Tuning a nanobody against an Emiliania huxleyi SAM domain

The target is a SAM domain-containing protein, or possibly one domain of it, from the alga Emiliania huxleyi.

Target sequence: MRGRRLFELLPDGRTVHKEAPPDNGGMAAVAEALGRIGLQSYAAAFDSEGYDDIEFLLGLDSAERAAVATATGMDAKPGHAGKWVKFGFGEP

Starting nanobody: QVQLVESGGGLVQAGGSLRLSCAASGRTFILYAMGWFRQAQGKEREFVATIGWRGRDIYYTNSVKGRFTISRDDATNTVYLQMNSLKPEDTAIYYCAAIPESRRSFIPDPGGYTYWGQGTQVTVSS

The site combines a helical face, including target Phe56, Glu64 and Ala67, with the loop around Gly50 and a strand bearing Phe7 and Leu9. Numbering is sequential along each chain, rather than by an antibody scheme. All structures and binding changes here are computed, not measured. Each candidate mutates the parent, the best binder so far.

The first candidate is R27P/R54Y/S102R. In CDR1, Arg27 grazes target Ala67 and Thr70; in CDR2, Arg54 hydrogen-bonds to target Gly59 and salt-bridges Glu64; in CDR3, Ser102 touches target Gly50 and Phe56. These mutations reduce predicted binding. No reliable pose emerges, though losing the salt bridge may contribute.

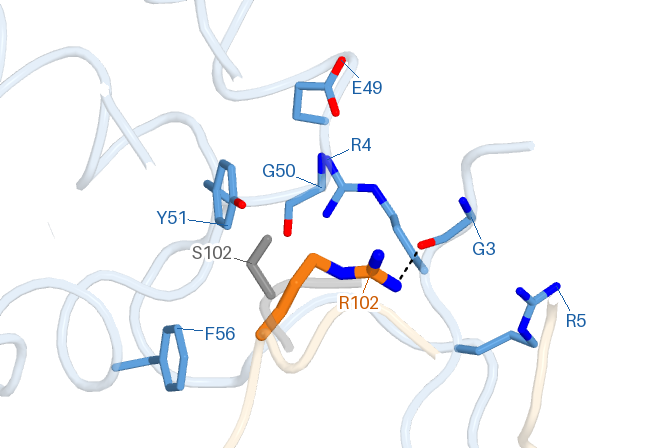
S102R near target Gly50 and Phe56, with the old side chain gray, the new one orange and target residues blue. Here and below, any dashes link polar atoms that lie close in one sampled model; a bond that most other predictions lack is treated as absent in the text.

D109E lengthens a CDR3 acid with no steady target contact. In simulations, it binds about as well as the parent and is not kept. Glu109 also finds no partner, although binder Phe106 now meets target Phe7.

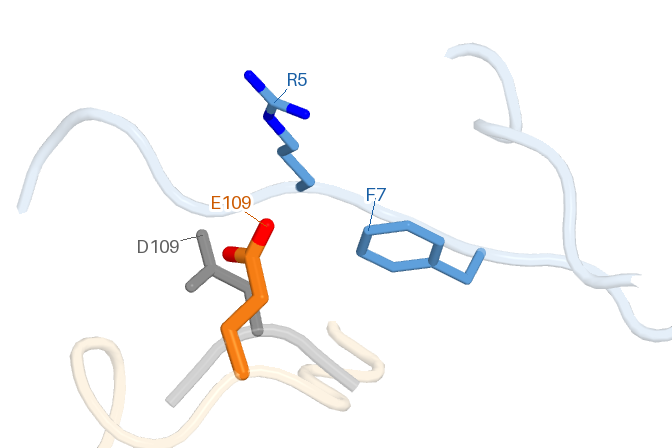
D109E with target Arg5 and Phe7.

P100L/S102G/F106I reworks CDR3, where Pro100 brushes target Glu49, Ser102 hydrogen-bonds to the target's Gly50 backbone, and Phe106 rests on target Arg5. This candidate is predicted to outperform the parent and replaces it. The pose shifts and Leu100 packs against target Gly50 and Tyr51, while Gly102 and Ile106 lack steady contacts. Leucine's hydrophobic reach may help, but its effect is not isolated.

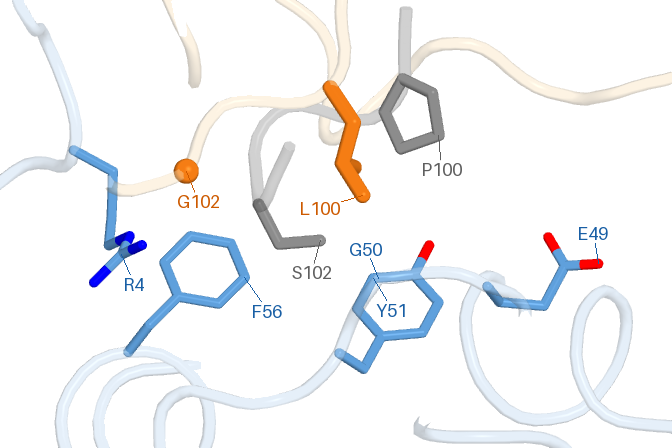
S102G and P100L near target Glu49, Gly50, Tyr51 and Phe56.

Next comes L31M/D57I/I106W/I107P. Leu31 nestles against target Tyr51, Phe56 and Glu64, and Ile107 against target Arg5; Asp57 and Ile106 have no steady partners. Versus the parent, this is probably a much weaker binder. It cannot be placed confidently, so the cause is unclear.

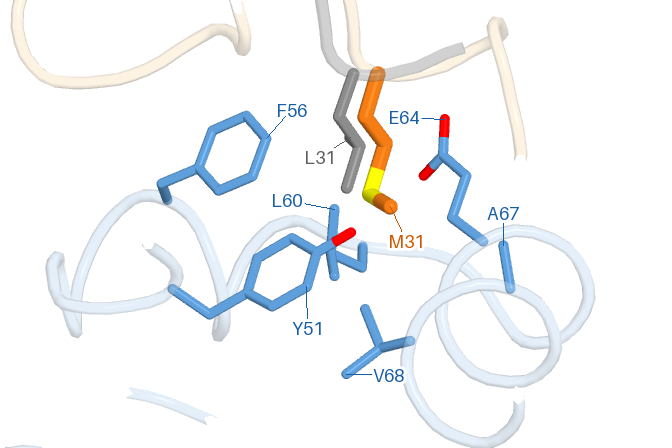
L31M among target Tyr51, Phe56, Leu60 and Glu64.

I107T alone changes the isoleucine lying against target Arg5. It boosts predicted binding and is carried forward. Thr107 only skims target Phe7, so a smaller, more polar side chain may suit this edge near the charged arginine.

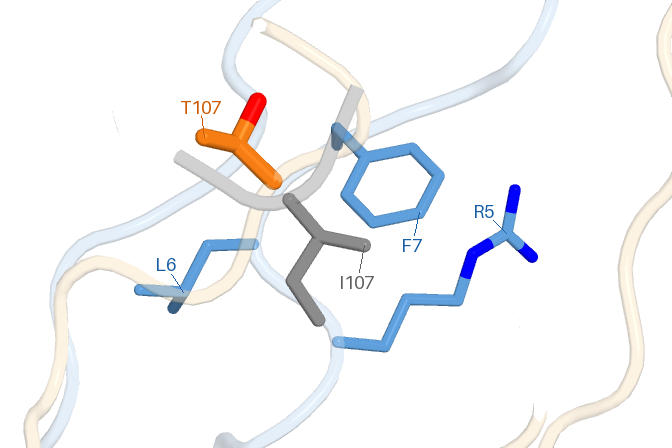
I107T beside target Arg5, Leu6 and Phe7.

L31D/R56W/L100I alters Leu31 and Leu100, which both touch target Tyr51, and Arg56, which sits near the like-charged target Arg4. In simulations, it binds far less favorably than the parent. There is no trustworthy pose, but aspartate would plausibly clash with a hydrophobic patch bordered by target Glu64.

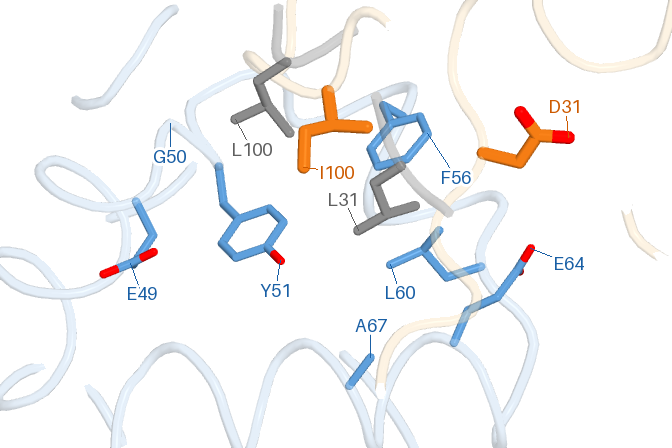
L31D and L100I near target Tyr51, Phe56 and Glu64.

In L31R/R103I/R104H/I106L, Leu31 changes along with Arg104, which lies on target Pro21, and Arg103 and Ile106, which graze target Asp52 and Phe7 respectively. This candidate is predicted to fall far short of the parent. Its pose is unresolved; burying a charge at position 31 is one possible cost.

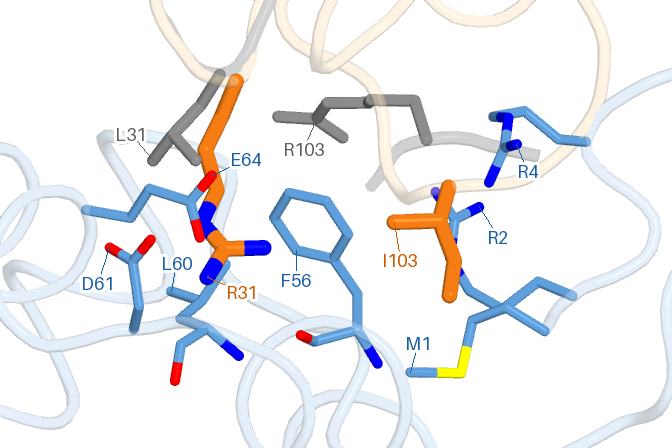
R103I and L31R laid onto the parent's pose, with target Arg4, Phe56 and Glu64.

T114W enlarges a CDR3 residue that has no steady target contact. Versus the parent, it is probably the weaker binder. Trp114 finds no partner either, so contacts do not explain the loss.

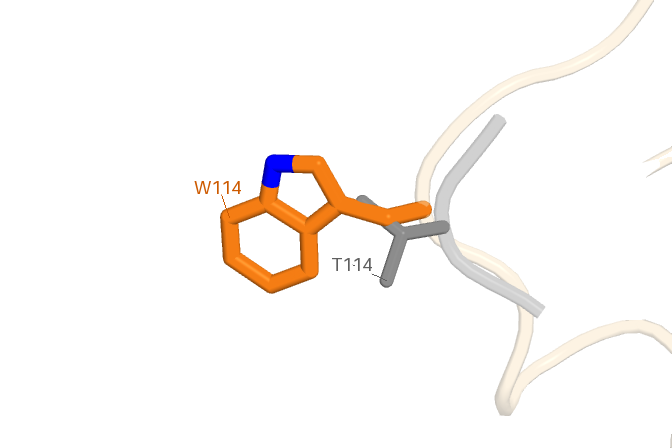
T114W, with no target residue close enough to draw.

T28F/Y59W/P108V replaces Thr28, which rests on target Ala67, Tyr59, on target Phe7, and Pro108, on target Phe7 and Thr15. Together they sharply reduce predicted binding. No dependable pose results; larger rings may crowd these contacts, or the loop may need proline's rigidity.

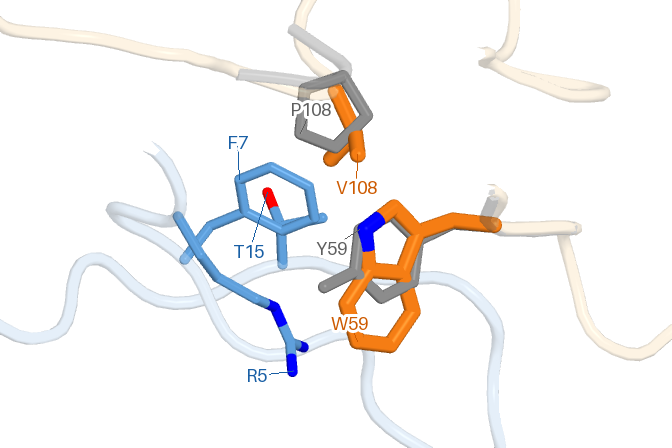
Y59W and P108V laid onto the parent's pose, near target Phe7 and Thr15.

R27Y/Y59W/R103H/R104T changes Arg27, now salt-bridged to target Glu49, Tyr59 on target Phe7, and the arginines by target Asp52 and Pro21. In simulations, it binds much less favorably than the parent. The pose is uncertain, but shedding positive charge could hurt beside an acidic surface.

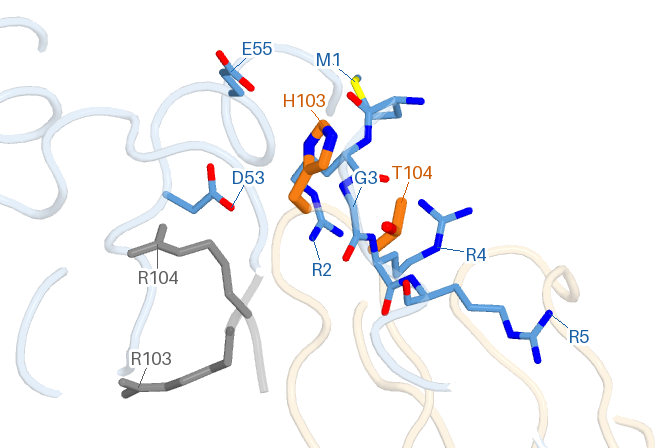
R103H and R104T laid onto the parent's pose, near target Arg4, Asp53 and Glu55.

R27H/Y59M/G102I revisits Arg27 and Tyr59, adding Gly102, which brushes target Asp53 and Phe56. It is predicted to underperform the parent. In a shifted pose, Ile102 packs on target Tyr51 and Phe56, but His27 loses the salt bridge, and Met59, Phe47 and Pro108 lose their hold on the target's strands. Those losses seem to outweigh the gain.

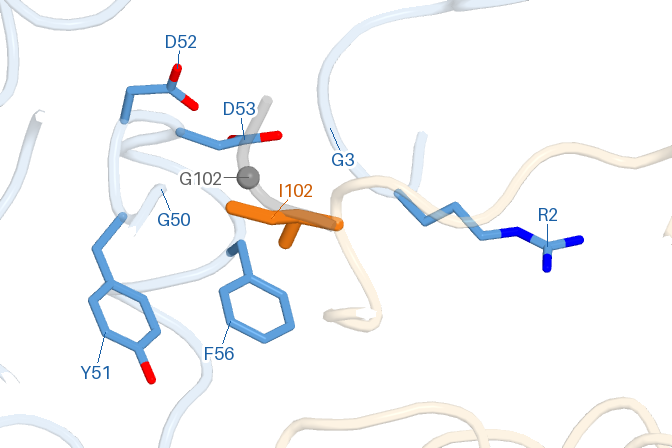
G102I near target Tyr51, Asp53 and Phe56.

In I99V/E101G/D109E/T114W, only Glu101 starts with steady contacts, salt-bridging target Arg4 and leaning on Phe56. This is probably a stronger binder than the parent, and takes its place. The pose shifts: Glu109 meets target Glu8, Trp114 meets target Gly50, and Leu31 extends to target Ala67 and Val68, while Gly101 barely reaches Phe56 and the salt bridges of positions 27 and 101 go. Neither D109E nor T114W helped alone earlier, suggesting that context or the other mutations matter.

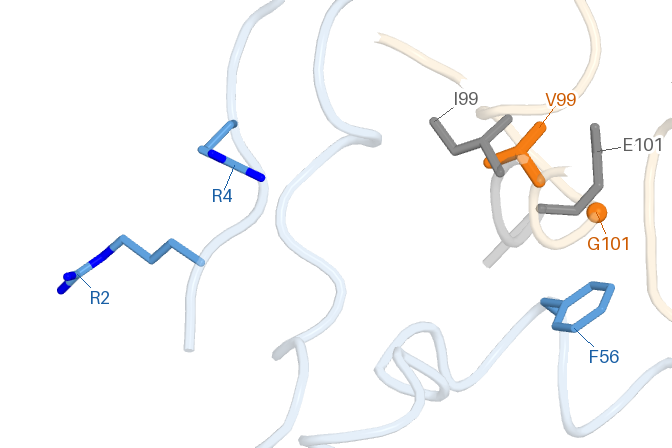
E101G and I99V with target Arg2, Arg4 and Phe56.

S105F puts a ring on a CDR3 position without steady target contact. It leaves predicted binding about as it was and is not kept. Phe105 likewise engages nothing.

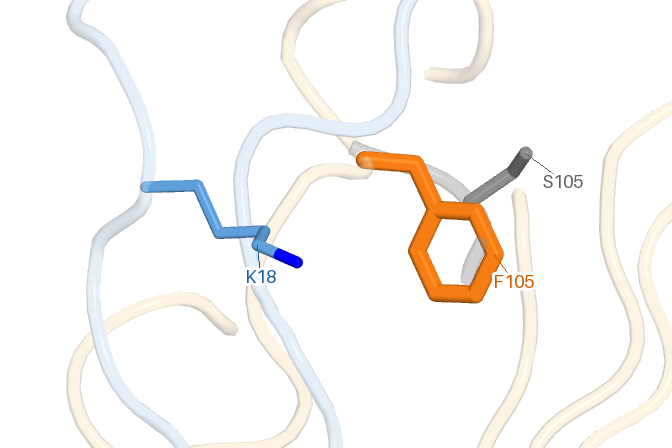
S105F with target Lys18.

I30V/L100N/T107E changes Ile30, on target Ala63, Glu64 and Ala67, Leu100, on target Tyr51 and Phe56, and the currently unengaged Thr107. In simulations, it binds far less favorably than the parent. With the pose shifted, Asn100 hydrogen-bonds to the target's Glu49 backbone and Glu107 pairs with target Arg5 and His17, but Val30 keeps only Glu64. New polar bonds apparently fail to repay lost hydrophobic packing.

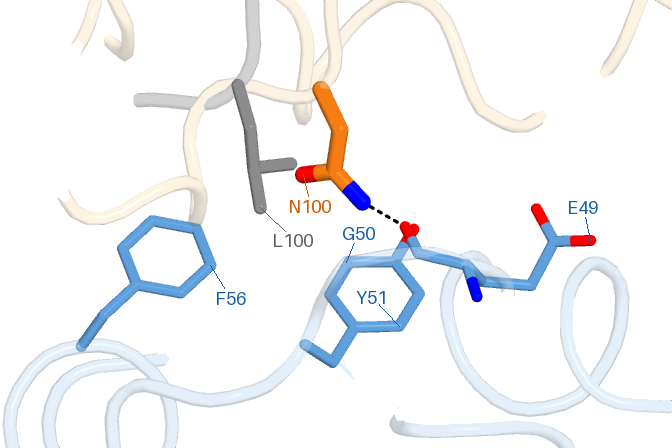
L100N near target Glu49, Tyr51 and Phe56.

T28P/L31N/R103N/T107V alters Thr28 on target Ala67, Leu31 between target Tyr51 and Val68, Arg103 on target Pro21, and Thr107 again. It is predicted to trail the parent badly. The nanobody docks differently, with Asn31 hydrogen-bonding to target Glu64 but missing Tyr51, Asn103 bonding to the target's Gly50 backbone, and Val107 on target Arg4. Leu31 may help set the orientation, though it never changes alone.

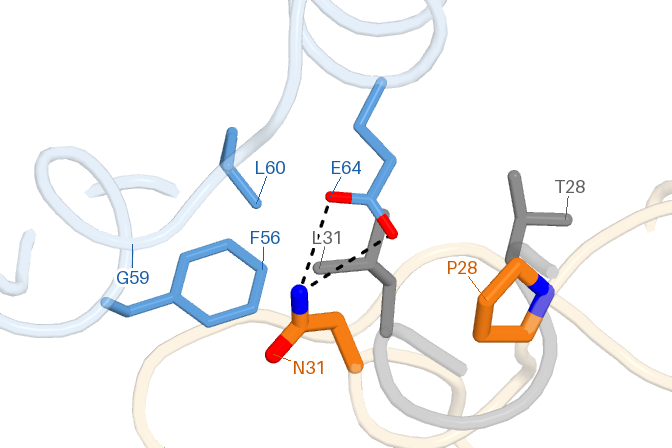
L31N and T28P near target Phe56, Leu60 and Glu64, with the parent laid onto the new pose.

G101S adds a small side chain where glycine skims target Phe56. Versus the parent, it is probably the stronger binder, and it is adopted. Ser101 packs on Phe56 and the pose shifts, restoring Arg27's salt bridge to target Glu49 and bringing framework Asn62 against target Asp12, though Leu31 and Leu100 give up some packing. Serine may fill the gap while steadying the loop.

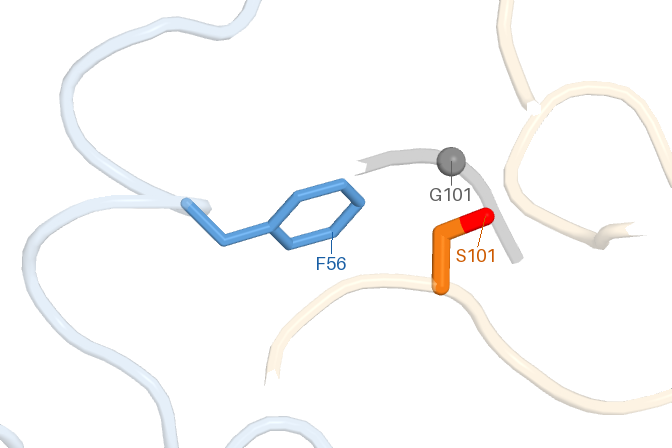
G101S beside target Phe56.

T50Y/S101L/G102T/R104K changes the unengaged Thr50, Ser101 and Gly102 beside target Phe56, and Arg104, now bonded to target Gly50 and Asp52. The combination greatly reduces predicted binding. No convincing pose forms; added bulk may overcrowd CDR3.

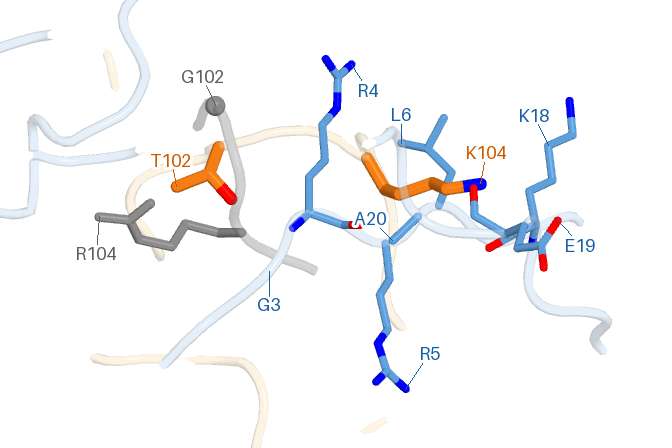
R104K and G102T laid onto the parent's pose, near target Arg4, Arg5 and Lys18.

The best design overall is the G101S candidate, carrying I99V/P100L/E101S/S102G/F106I/I107T/D109E/T114W relative to the start. It is predicted to bind far better than the starting nanobody, with moderate confidence in its interface.

Final sequence: QVQLVESGGGLVQAGGSLRLSCAASGRTFILYAMGWFRQAQGKEREFVATIGWRGRDIYYTNSVKGRFTISRDDATNTVYLQMNSLKPEDTAIYYCAAVLSGRRSITPEPGGYWYWGQGTQVTVSS

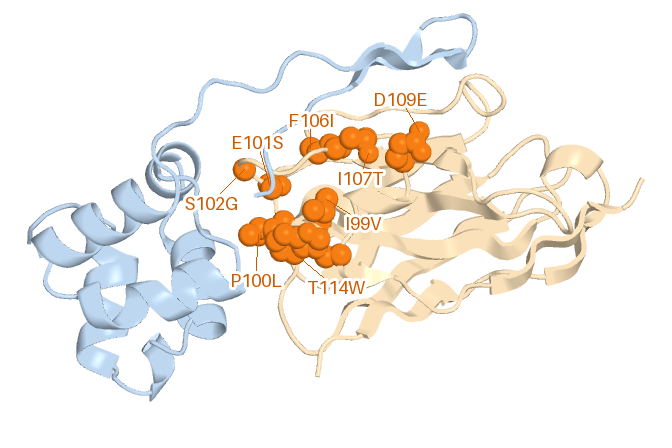
The final complex, with the target pale blue, the binder pale orange and side chains that differ from the start as orange spheres.

The predictions favor hydrophobic cover for the target's Tyr51, Phe56, Leu60 and Ala67, supplied by binder Ile30, Leu31, Trp53 and Leu100, with small residues at 101 and 102. Around that core they favor arginines facing target acids: Arg27 with Glu49, Arg54 with Glu64, Arg103 with Asp23 and Arg104 with Asp52. The strand side is held by binder Phe47 and Tyr59 on target Leu9, and by Ile106, Thr107 and Pro108 on target Phe7, with threonine preferred over isoleucine at 107.

They disfavor polar or charged replacements for the core leucines, removing those arginines, and swapping out Tyr59 or Pro108. These warnings come from combined mutations, so each is tentative for any single position.